# Shaping a Helical Minibinder Against OmpA

Our starting design is a 66-residue minibinder with two helices. Its target is outer membrane protein OmpA from Flavobacteriia, or possibly one domain of it.

Target sequence: MSLNFKILSIAFASSLFIVSCKCDKGTTYNNPIPVESDNDSMDVETETEISKIDVDGNYIYEIGNLFDLSLPNGTKLNVGENSSENKFFKQLGDSTFSVSSDKTQGWITLDRVYFASGKSDLTGSSDEQIKNIVKILKAFPTATIKVGGYTDNTGGSDVNMKVSGERAKTVADQIIAEGIEASRLESEGYGAQHFVCPANDTKECQAQNRRVDIRITKK

Starting design: DARLQLFLRLQGQFVQAFAQERRAFEQFLRQNRSRRARRQARQQYEQWVEQMAREYAQMRAQFFPQ

The predicted pose of the binder on its target:
């Protein structure tokens, strides 16, 4: 009951009420304002919205300005202020951060590790972020992590569990191959669960939900 | 466990709301040919999507804080 359920229920109930009203005879989408002309040029409506999806179908995260992140062992990384690397470093370096017994807490999405739809092979520049994670793990030698894999909502439940598990394992295995002890890594697939984006019928959400997250299990 | 099951139920409700809203928007576009009416409907739909995405993010943060 400490989950702010009352606040969430109020906001969600308000949103459901709005959705219900919109479904009632479609009045929300009617044209209530007098139109000036129906022969208005189609070019008046511009499609200048910048796509959050790159040419390969990967979601483009906003990672902030690049800066030099100095690790305790003297290694430097050039990463974004809002990058997965910086969030991971801050958790490891923050003496007030402790590993929660609540296993839903502390997860960080790897914002530059990519997979093609339905596949567990890494694509694009995924190697760069994985190498950065390895450098951070080398600078914090007592830390252990869990890699969690996910799919979008396409495909069946059994296939999604298998693919998500393979994604998590592929990332964990690459971390191990870069010199991290296997005892420091766990991996698990969660299928089409724990969506970061709930509009699962859109390419933008599907690209966001096709992901790998990491969680510190020991500091 | 009970906390994860609550999240999954709430997640399902959001997923359904997005799907229903998209269907209603697409039905409106099929029934209306006016460029002005279609543009106004798209603006309303995009505003609804933005607001519901914020509400989902707030709900999710209660269960998966970083």
């Amino acid at each position: 009951m400490s989950l702010n359920f009352k606040i969430l229920s109020i906001a969600f109930a308000s949103s459901l009420f709005i959705v219900s009203c919109k479904c009632d005879k479609g009045t929300t989408y009617n044209n209530p304002i007098p139109v000036e002309s129906d022969n208005d040029s189609m070019d008046v409506e511009t499609e200048t919205e910048i796509s959050k999806i790159d040419v390969d179908g990967n979601y483009i995260y906003e990672i902030g300005n690049l800066f030099d992140l100095s690790l305790p062992n003297g290694t430097k990384l050039n990463v974004g202020e809002n990058s997965s690397e910086n969030k991971f470093f801050k958790q490891l370096g923050d003496s007030t951060f402790s590993v929660s017994s609540d296993k839903t807490q502390g997860w960080i999405t790897l914002d530059r590790v990519y997979f093609a739809s339905g596949k567990s092979d890494l694509t694009g520049s995924s190697d760069e972020q994985i190498k950065n994670i390895v450098k951070i793990l080398k600078a914090f030698p007592t830390a252990t992590i869990k890699v969690g894999g996910y799919t979008d909502n396409t495909g069946g439940s059994d296939v999604n569990m298998k693919v998500s598990g393979e994604r998590a394992k592929t990332v964990a295995d690459q971390i191990i191959a870069e010199g991290i002890e296997a005892s420091r890594l766990e991996s698990e697939g969660y299928g089409a669960q724990h969506f970061v984006c709930p509009a699962n019928d859109t390419k933008e959400c599907q690209a966001q939900n096709r992901r790998v997250d990491i969680r510190i299990t020991k500091k | 466990d009970a906390r994860l099951q609550l999240f999954l139920r709430l997640q399902g409700q959001f997923v359904q709301a997005f799907a229903q809203e998209r269907r209603a928007f697409e039905q409106f576009l099929r029934q209306n040919r006016s460029r002005r009416a279609r543009r106004q409907a798209r603006q309303q739909y995009e505003q609804w999507v933005e607001q519901m995405a914020r509400e989902y993010a707030q709900m999710r943060a209660q269960f998966f804080p970083q």

Binder residues F7, Q11, V15 and F18 on helix 1, with Y56 and R60 on helix 2, gather around the target loop running from H194 to A199. Farther along the helices, binder E21, F25, F28, A41, Q44 and Y45 surround target Y29. The binder's tail lies along target T104 to G106.

Every structure and effect here is computed rather than measured, and rests on a prediction of the interface. We compare each mutant with the template, meaning the best design so far. Mutations are always in the binder, and target residues are labelled as such.

## Around the target loop and its flanks

Problem: Determine whether the F18I, R36V, P65V mutant retains, exceeds, or falls short of the template's predicted binding.

Solution: It falls short. In the template, F18 rests on target P198 and A199, R36 on target V35, and P65 on target Q105, with a backbone hydrogen bond to target G106. The mutant cannot be placed reliably, so we cannot tell which site suffers.

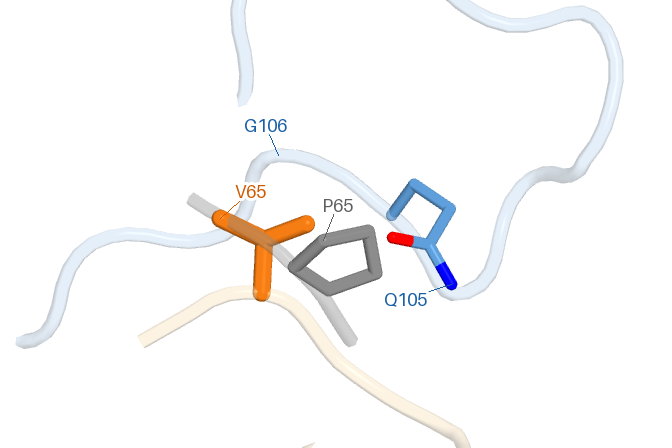
P65V beside target Q105 and G106, with the old side chain in gray, the new one in orange and target residues in blue. Only one of the repeated predictions is pictured each time, with dashes for its possible hydrogen bonds; only those that persist from model to model count as bonds in the text.

Problem: Can Q11L with Q66N be regarded as beneficial for engagement of the target?

Solution: No, the pair is predicted to be highly detrimental. Q11 hydrogen-bonds to the backbone of target H194 and F195, while terminal Q66 reaches target Q91 through its own backbone. Leucine has no polar side-chain group, which makes Q11L the likelier cause, although the mutant's placement is uncertain.

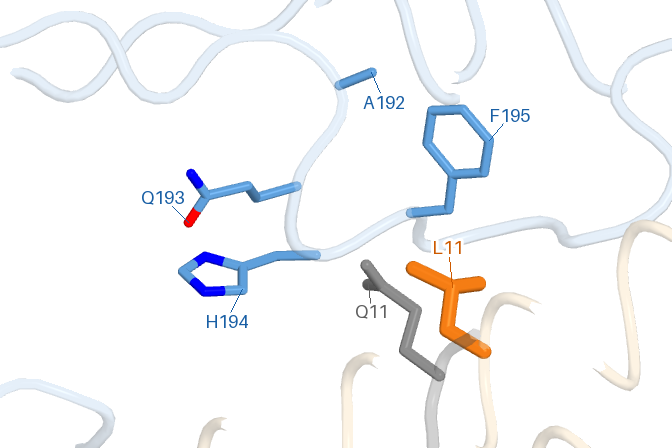
Q11L beside target A192, Q193, H194 and F195.

Problem: E55D with Y56L: keep or toss, binding-wise?

Solution: Toss; predicted binding worsens sharply. E55 has no consistent partner, but Y56 lies against target F195, V196 and P198 and hydrogen-bonds to that loop's backbone. Leucine may cover this surface less well than a flat ring does, though there is no dependable model to check.

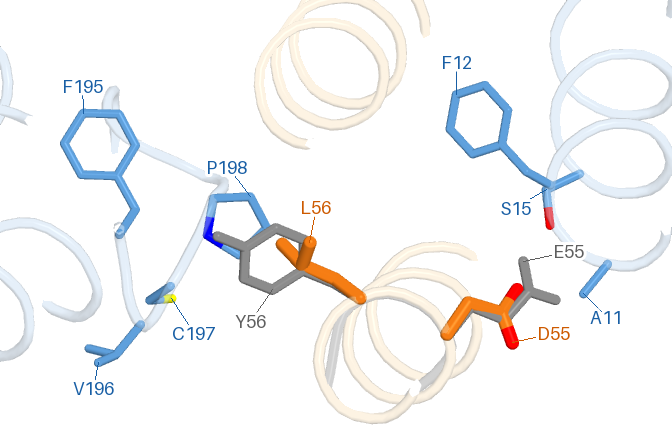
Y56L and E55D laid onto the template's pose, with target residues including F195 to P198.

Problem: True or false: the Y45R, Y56W mutant is predicted to bind less tightly than the template.

Solution: True, and by a wide margin. Arginine replaces the ring that meets target Y29, and tryptophan brings extra bulk to the position facing target F195. Lost packing and crowding are both plausible, but no trustworthy arrangement emerges to distinguish them.

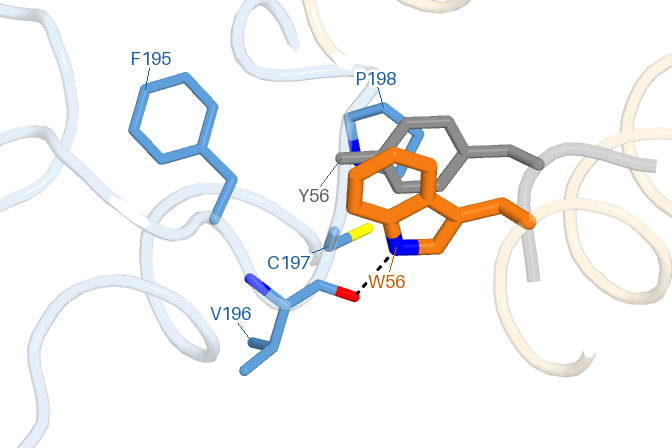
Y56W beside target F195, V196, C197 and P198.

Problem: Would R22A with Y45L hurt the binder's grip on the target?

Solution: Yes, it is expected to weaken binding greatly. Alanine cannot form the salt bridge from R22 to target D201, and leucine removes the aromatic face that Y45 offers target Y29. Either loss could matter, and the new contacts are uncertain. The starting design remains our template.

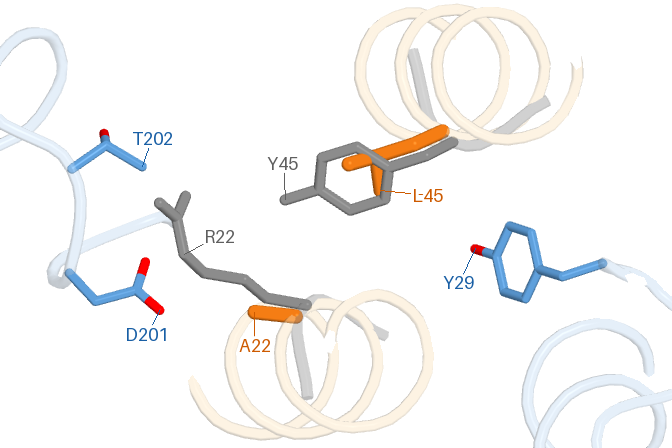
R22A and Y45L laid onto the template's pose, with target Y29, D201 and T202.

## Along the two helices

Problem: Determine whether the A53H, Q62R mutant retains, exceeds, or falls short of the template's predicted binding.

Solution: It far exceeds it and becomes the template. On helix 2, A53 has no stable contact, whereas the larger histidine grazes target C197, P198, A199 and C205. Position 62 lacks a lasting partner before and after. The binder also shifts, and R3 gains a hydrogen bond to target T104. Histidine may extend coverage of the loop, but such light contacts hardly explain so large a gain, and neither mutation is tested alone.

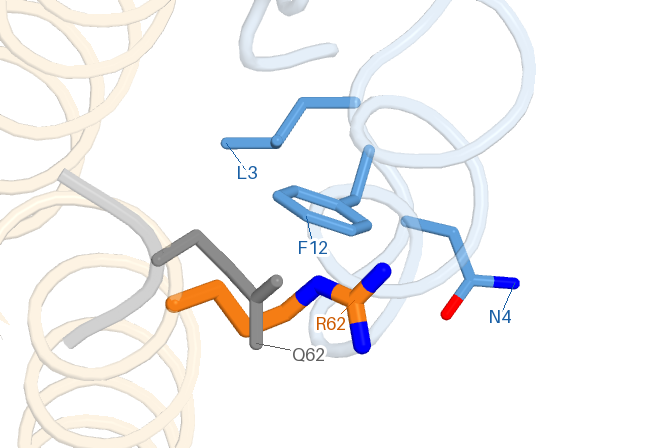
Q62R with target L3, N4 and F12.

Problem: Can Q11L with A37W be regarded as beneficial for engaging the target?

Solution: No, the predicted effect is strongly detrimental, and the mutant finds no convincing placement. A37 has no regular contact in this template, while Q11 still bonds to the backbone of target F195. Both mutants carrying Q11L fare badly, which suggests that the amide matters, although the bulky tryptophan could also contribute.

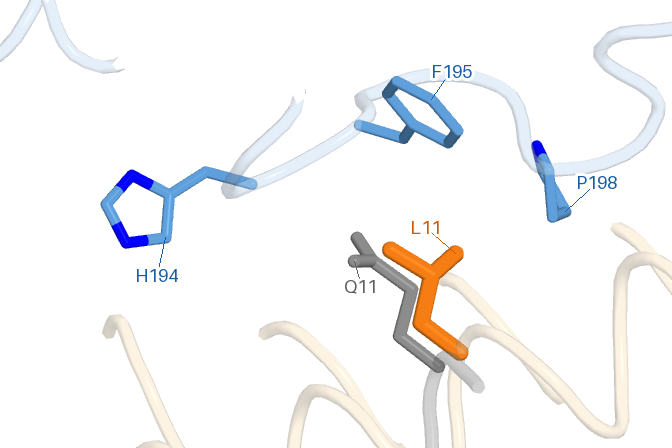
Q11L beside target H194, F195 and P198.

Problem: E26K with Q44E: keep or toss, binding-wise?

Solution: Either; predicted binding is about the same, so the template stays. Position 26 stays out of the interface. Q44 only brushes target T28 and Y29, whereas glutamate settles against target T27 and T28 and hydrogen-bonds to the latter's backbone and side chain. As the binder shifts, E21 bonds to target N30, Q40 bonds to target T28, and F28 trades target N30 for T28. Additional contacts, then, need not improve a design.

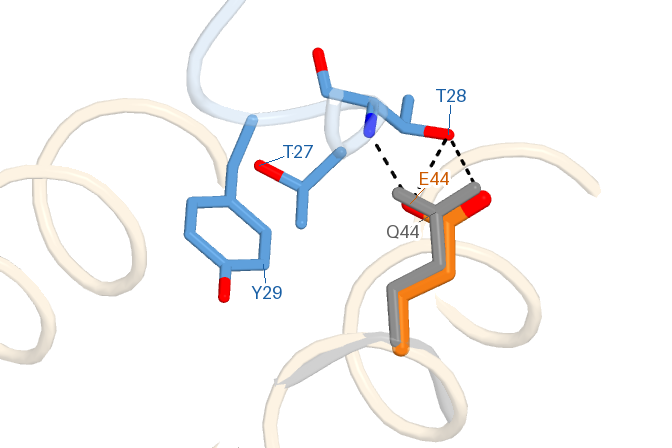
Q44E with target T27, T28 and Y29, the old binder laid onto the new pose.

## The aromatic contacts and their neighbours

Problem: True or false: the L8Q, Y56F mutant is expected to bind less tightly than the template.

Solution: False; it is predicted to bind more tightly and becomes the template. L8 only skims target H194, while glutamine rests against target Q193 and hydrogen-bonds to it. F56 gives up tyrosine's hydrogen bond but keeps the packing against target F195, V196 and P198, so the hydroxyl appears dispensable. With a shift in pose, L4 meets target T104, Q11 bonds to the backbone of target A192, and R42 pairs with target E47, while F14 leaves target P198. The credit belongs to the two mutations jointly.

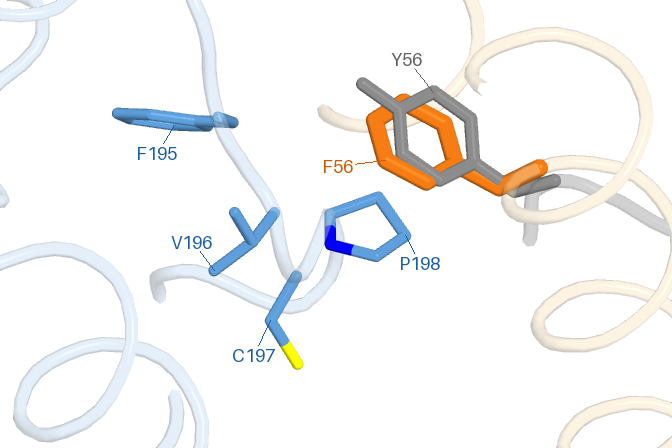
Y56F beside target F195, V196, C197 and P198.

Problem: Would F7Y with F28M hurt the binder's grip?

Solution: Yes, modelled binding weakens greatly. F7 lies against target H194, whereas tyrosine instead bonds to the backbone of target F195. Methionine loses the contacts of F28 with target Y29 and N30. The binder moves, bringing R22 onto target T202 and costing R60 its packing against target F195. The new bond apparently cannot make up for the lost packing.

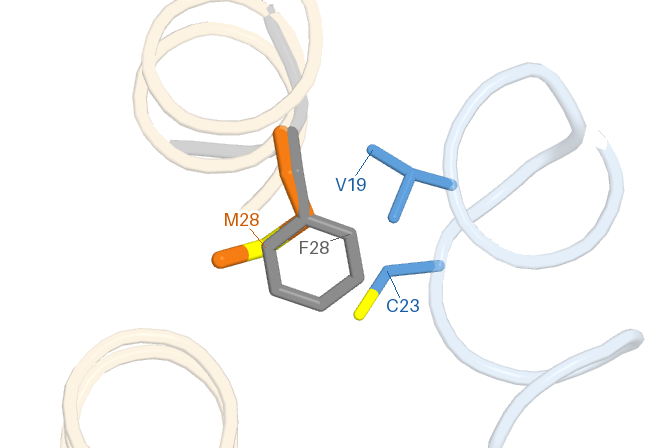
F28M with target V19 and C23, the old binder laid onto the new pose.

Problem: Determine whether the Q11I, E21K mutant retains, exceeds, or falls short of the template's computed binding.

Solution: It falls far short. Isoleucine touches target H194 and F195 but loses glutamine's bonds to the backbone of target A192 and F195. With its charge reversed, position 21 leaves its hydrogen-bond partner, target Y29, for target S14, L16 and F17. Binder F25 and F28 likewise move from target Y29 to F17. Both main patches are disturbed, and either could explain the drop.

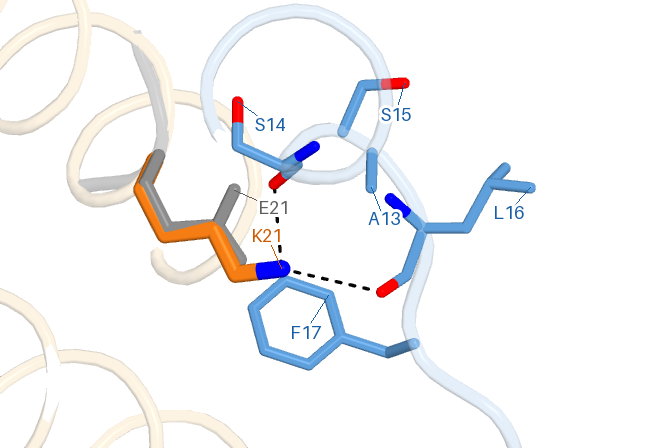
E21K with target A13 to F17, the old binder laid onto the new pose.

Problem: Can F7L with A24N be regarded as beneficial for engagement of the target?

Solution: No, it is predicted to be very detrimental. Leucine removes the ring resting on target H194, and asparagine puts a larger, polar group where A24 just reaches target Y29. The ring's loss is a reasonable suspect, but the mutant's structure is too uncertain to confirm it.

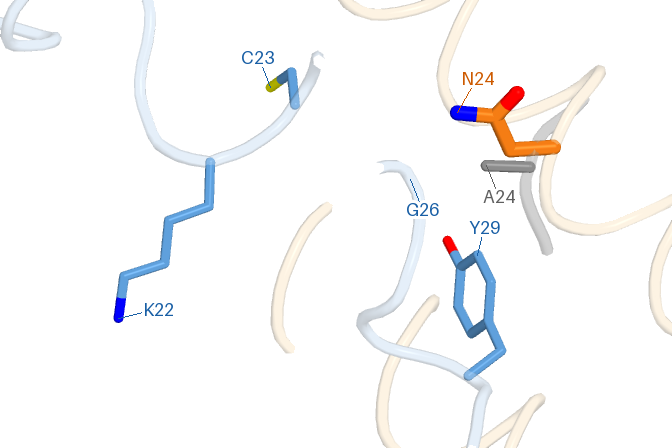
A24N with target K22, C23, G26 and Y29.

Problem: F7K with F56I: keep or toss, binding-wise?

Solution: Toss; predicted binding is much worse, with no reliable placement. The template's rings meet target H194 from position 7 and target F195, V196 and P198 from position 56. A charged lysine and a branched isoleucine are probably poor substitutes for those flat surfaces.

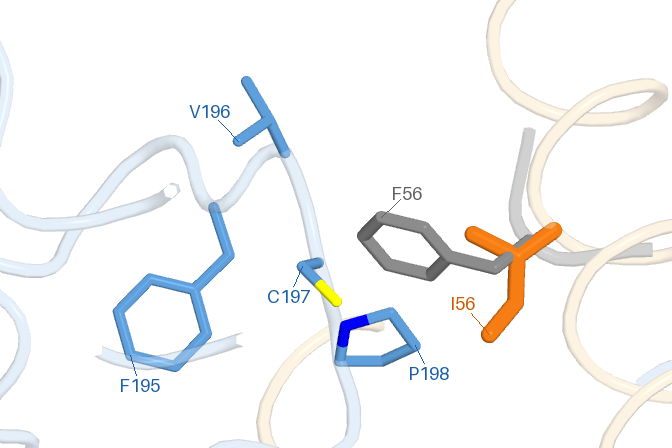
F56I laid onto the template's pose, with target F195 to P198.

## The middle of helix 2

Problem: True or false: the E26K, Q44E, Y45F mutant is predicted to bind less tightly than the template.

Solution: False; predicted binding is tighter, and we carry all three forward. Position 44 moves from target Y29 to T27 and T28, again forming hydrogen bonds. F45 sits against target Y29, which Y45 only grazes in this template, and K26 has no steady partner. As the pose shifts, R35 gains a salt bridge to target D43, R42 loses its bridge to target E47, and R22 exchanges a backbone bond for packing at target D201. Since E26K with Q44E is neutral on an earlier template, Y45F may make the difference, but the changed background prevents a clean comparison.

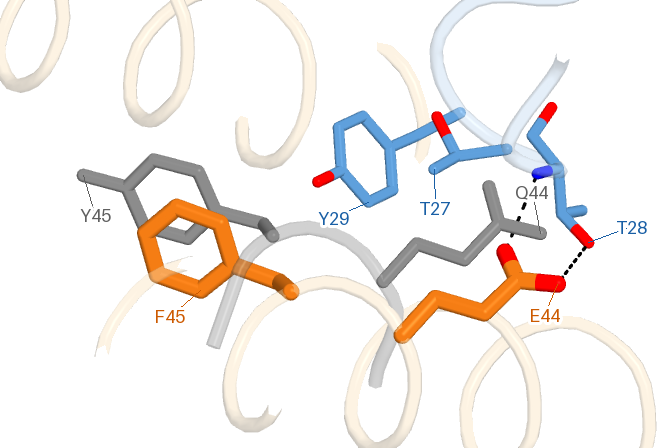
Q44E and Y45F beside target T27, T28 and Y29.

Problem: Would E44Q with H53A hurt the binder's grip on the target?

Solution: Yes, it is predicted to weaken binding, so the template stays. The binder shifts, and glutamine touches target T28 and Y29 without glutamate's hydrogen bonds, while alanine loses histidine's contact with target P198. At least one of E44 and H53 therefore seems useful, though we cannot say which.

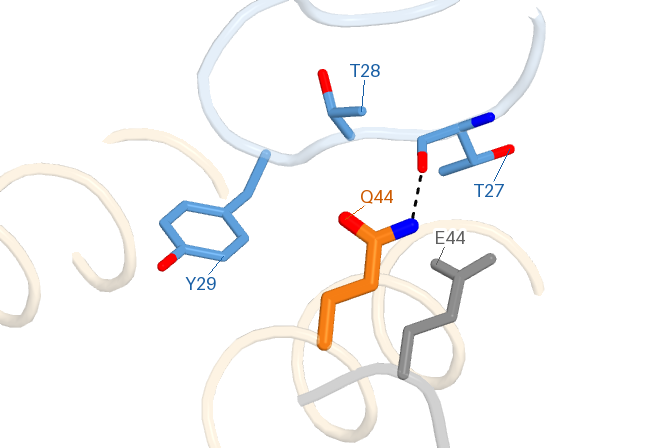
E44Q beside target T27, T28 and Y29.

## The whole interface

The best design carries L8Q, E26K, Q44E, Y45F, A53H, Y56F and Q62R, and its predicted binding is far better than the starting design's.

Final sequence: DARLQLFQRLQGQFVQAFAQERRAFKQFLRQNRSRRARRQARQEFEQWVEQMHREFAQMRARFFPQ

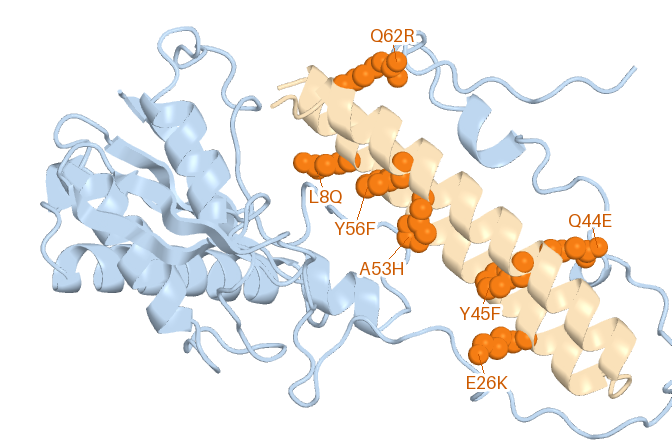
The final complex, with the target in pale blue, the binder in pale orange and side chains that differ from the start as orange spheres.

What does this target want? At the target loop from A192 to A199, the predictions favor amides for hydrogen bonding, at binder Q11 and perhaps Q8, among rings for packing, at F7, F18, H53 and F56. Position 56 accommodates tyrosine or phenylalanine, and binder R22 supplies a positive partner for target D201.

Around target Y29, they favor aromatic residues at binder positions 25, 28 and 45, with glutamates at 21 and 44 accepting hydrogen bonds from target T28 to N30.

They disfavor mutants with an aliphatic residue at binder position 11, with leucine, isoleucine or tryptophan at 56, with lysine at 21, or without F7, R22 or the rings at 28 and 45. Because the mutations come in groups, each preference for a single position remains an inference.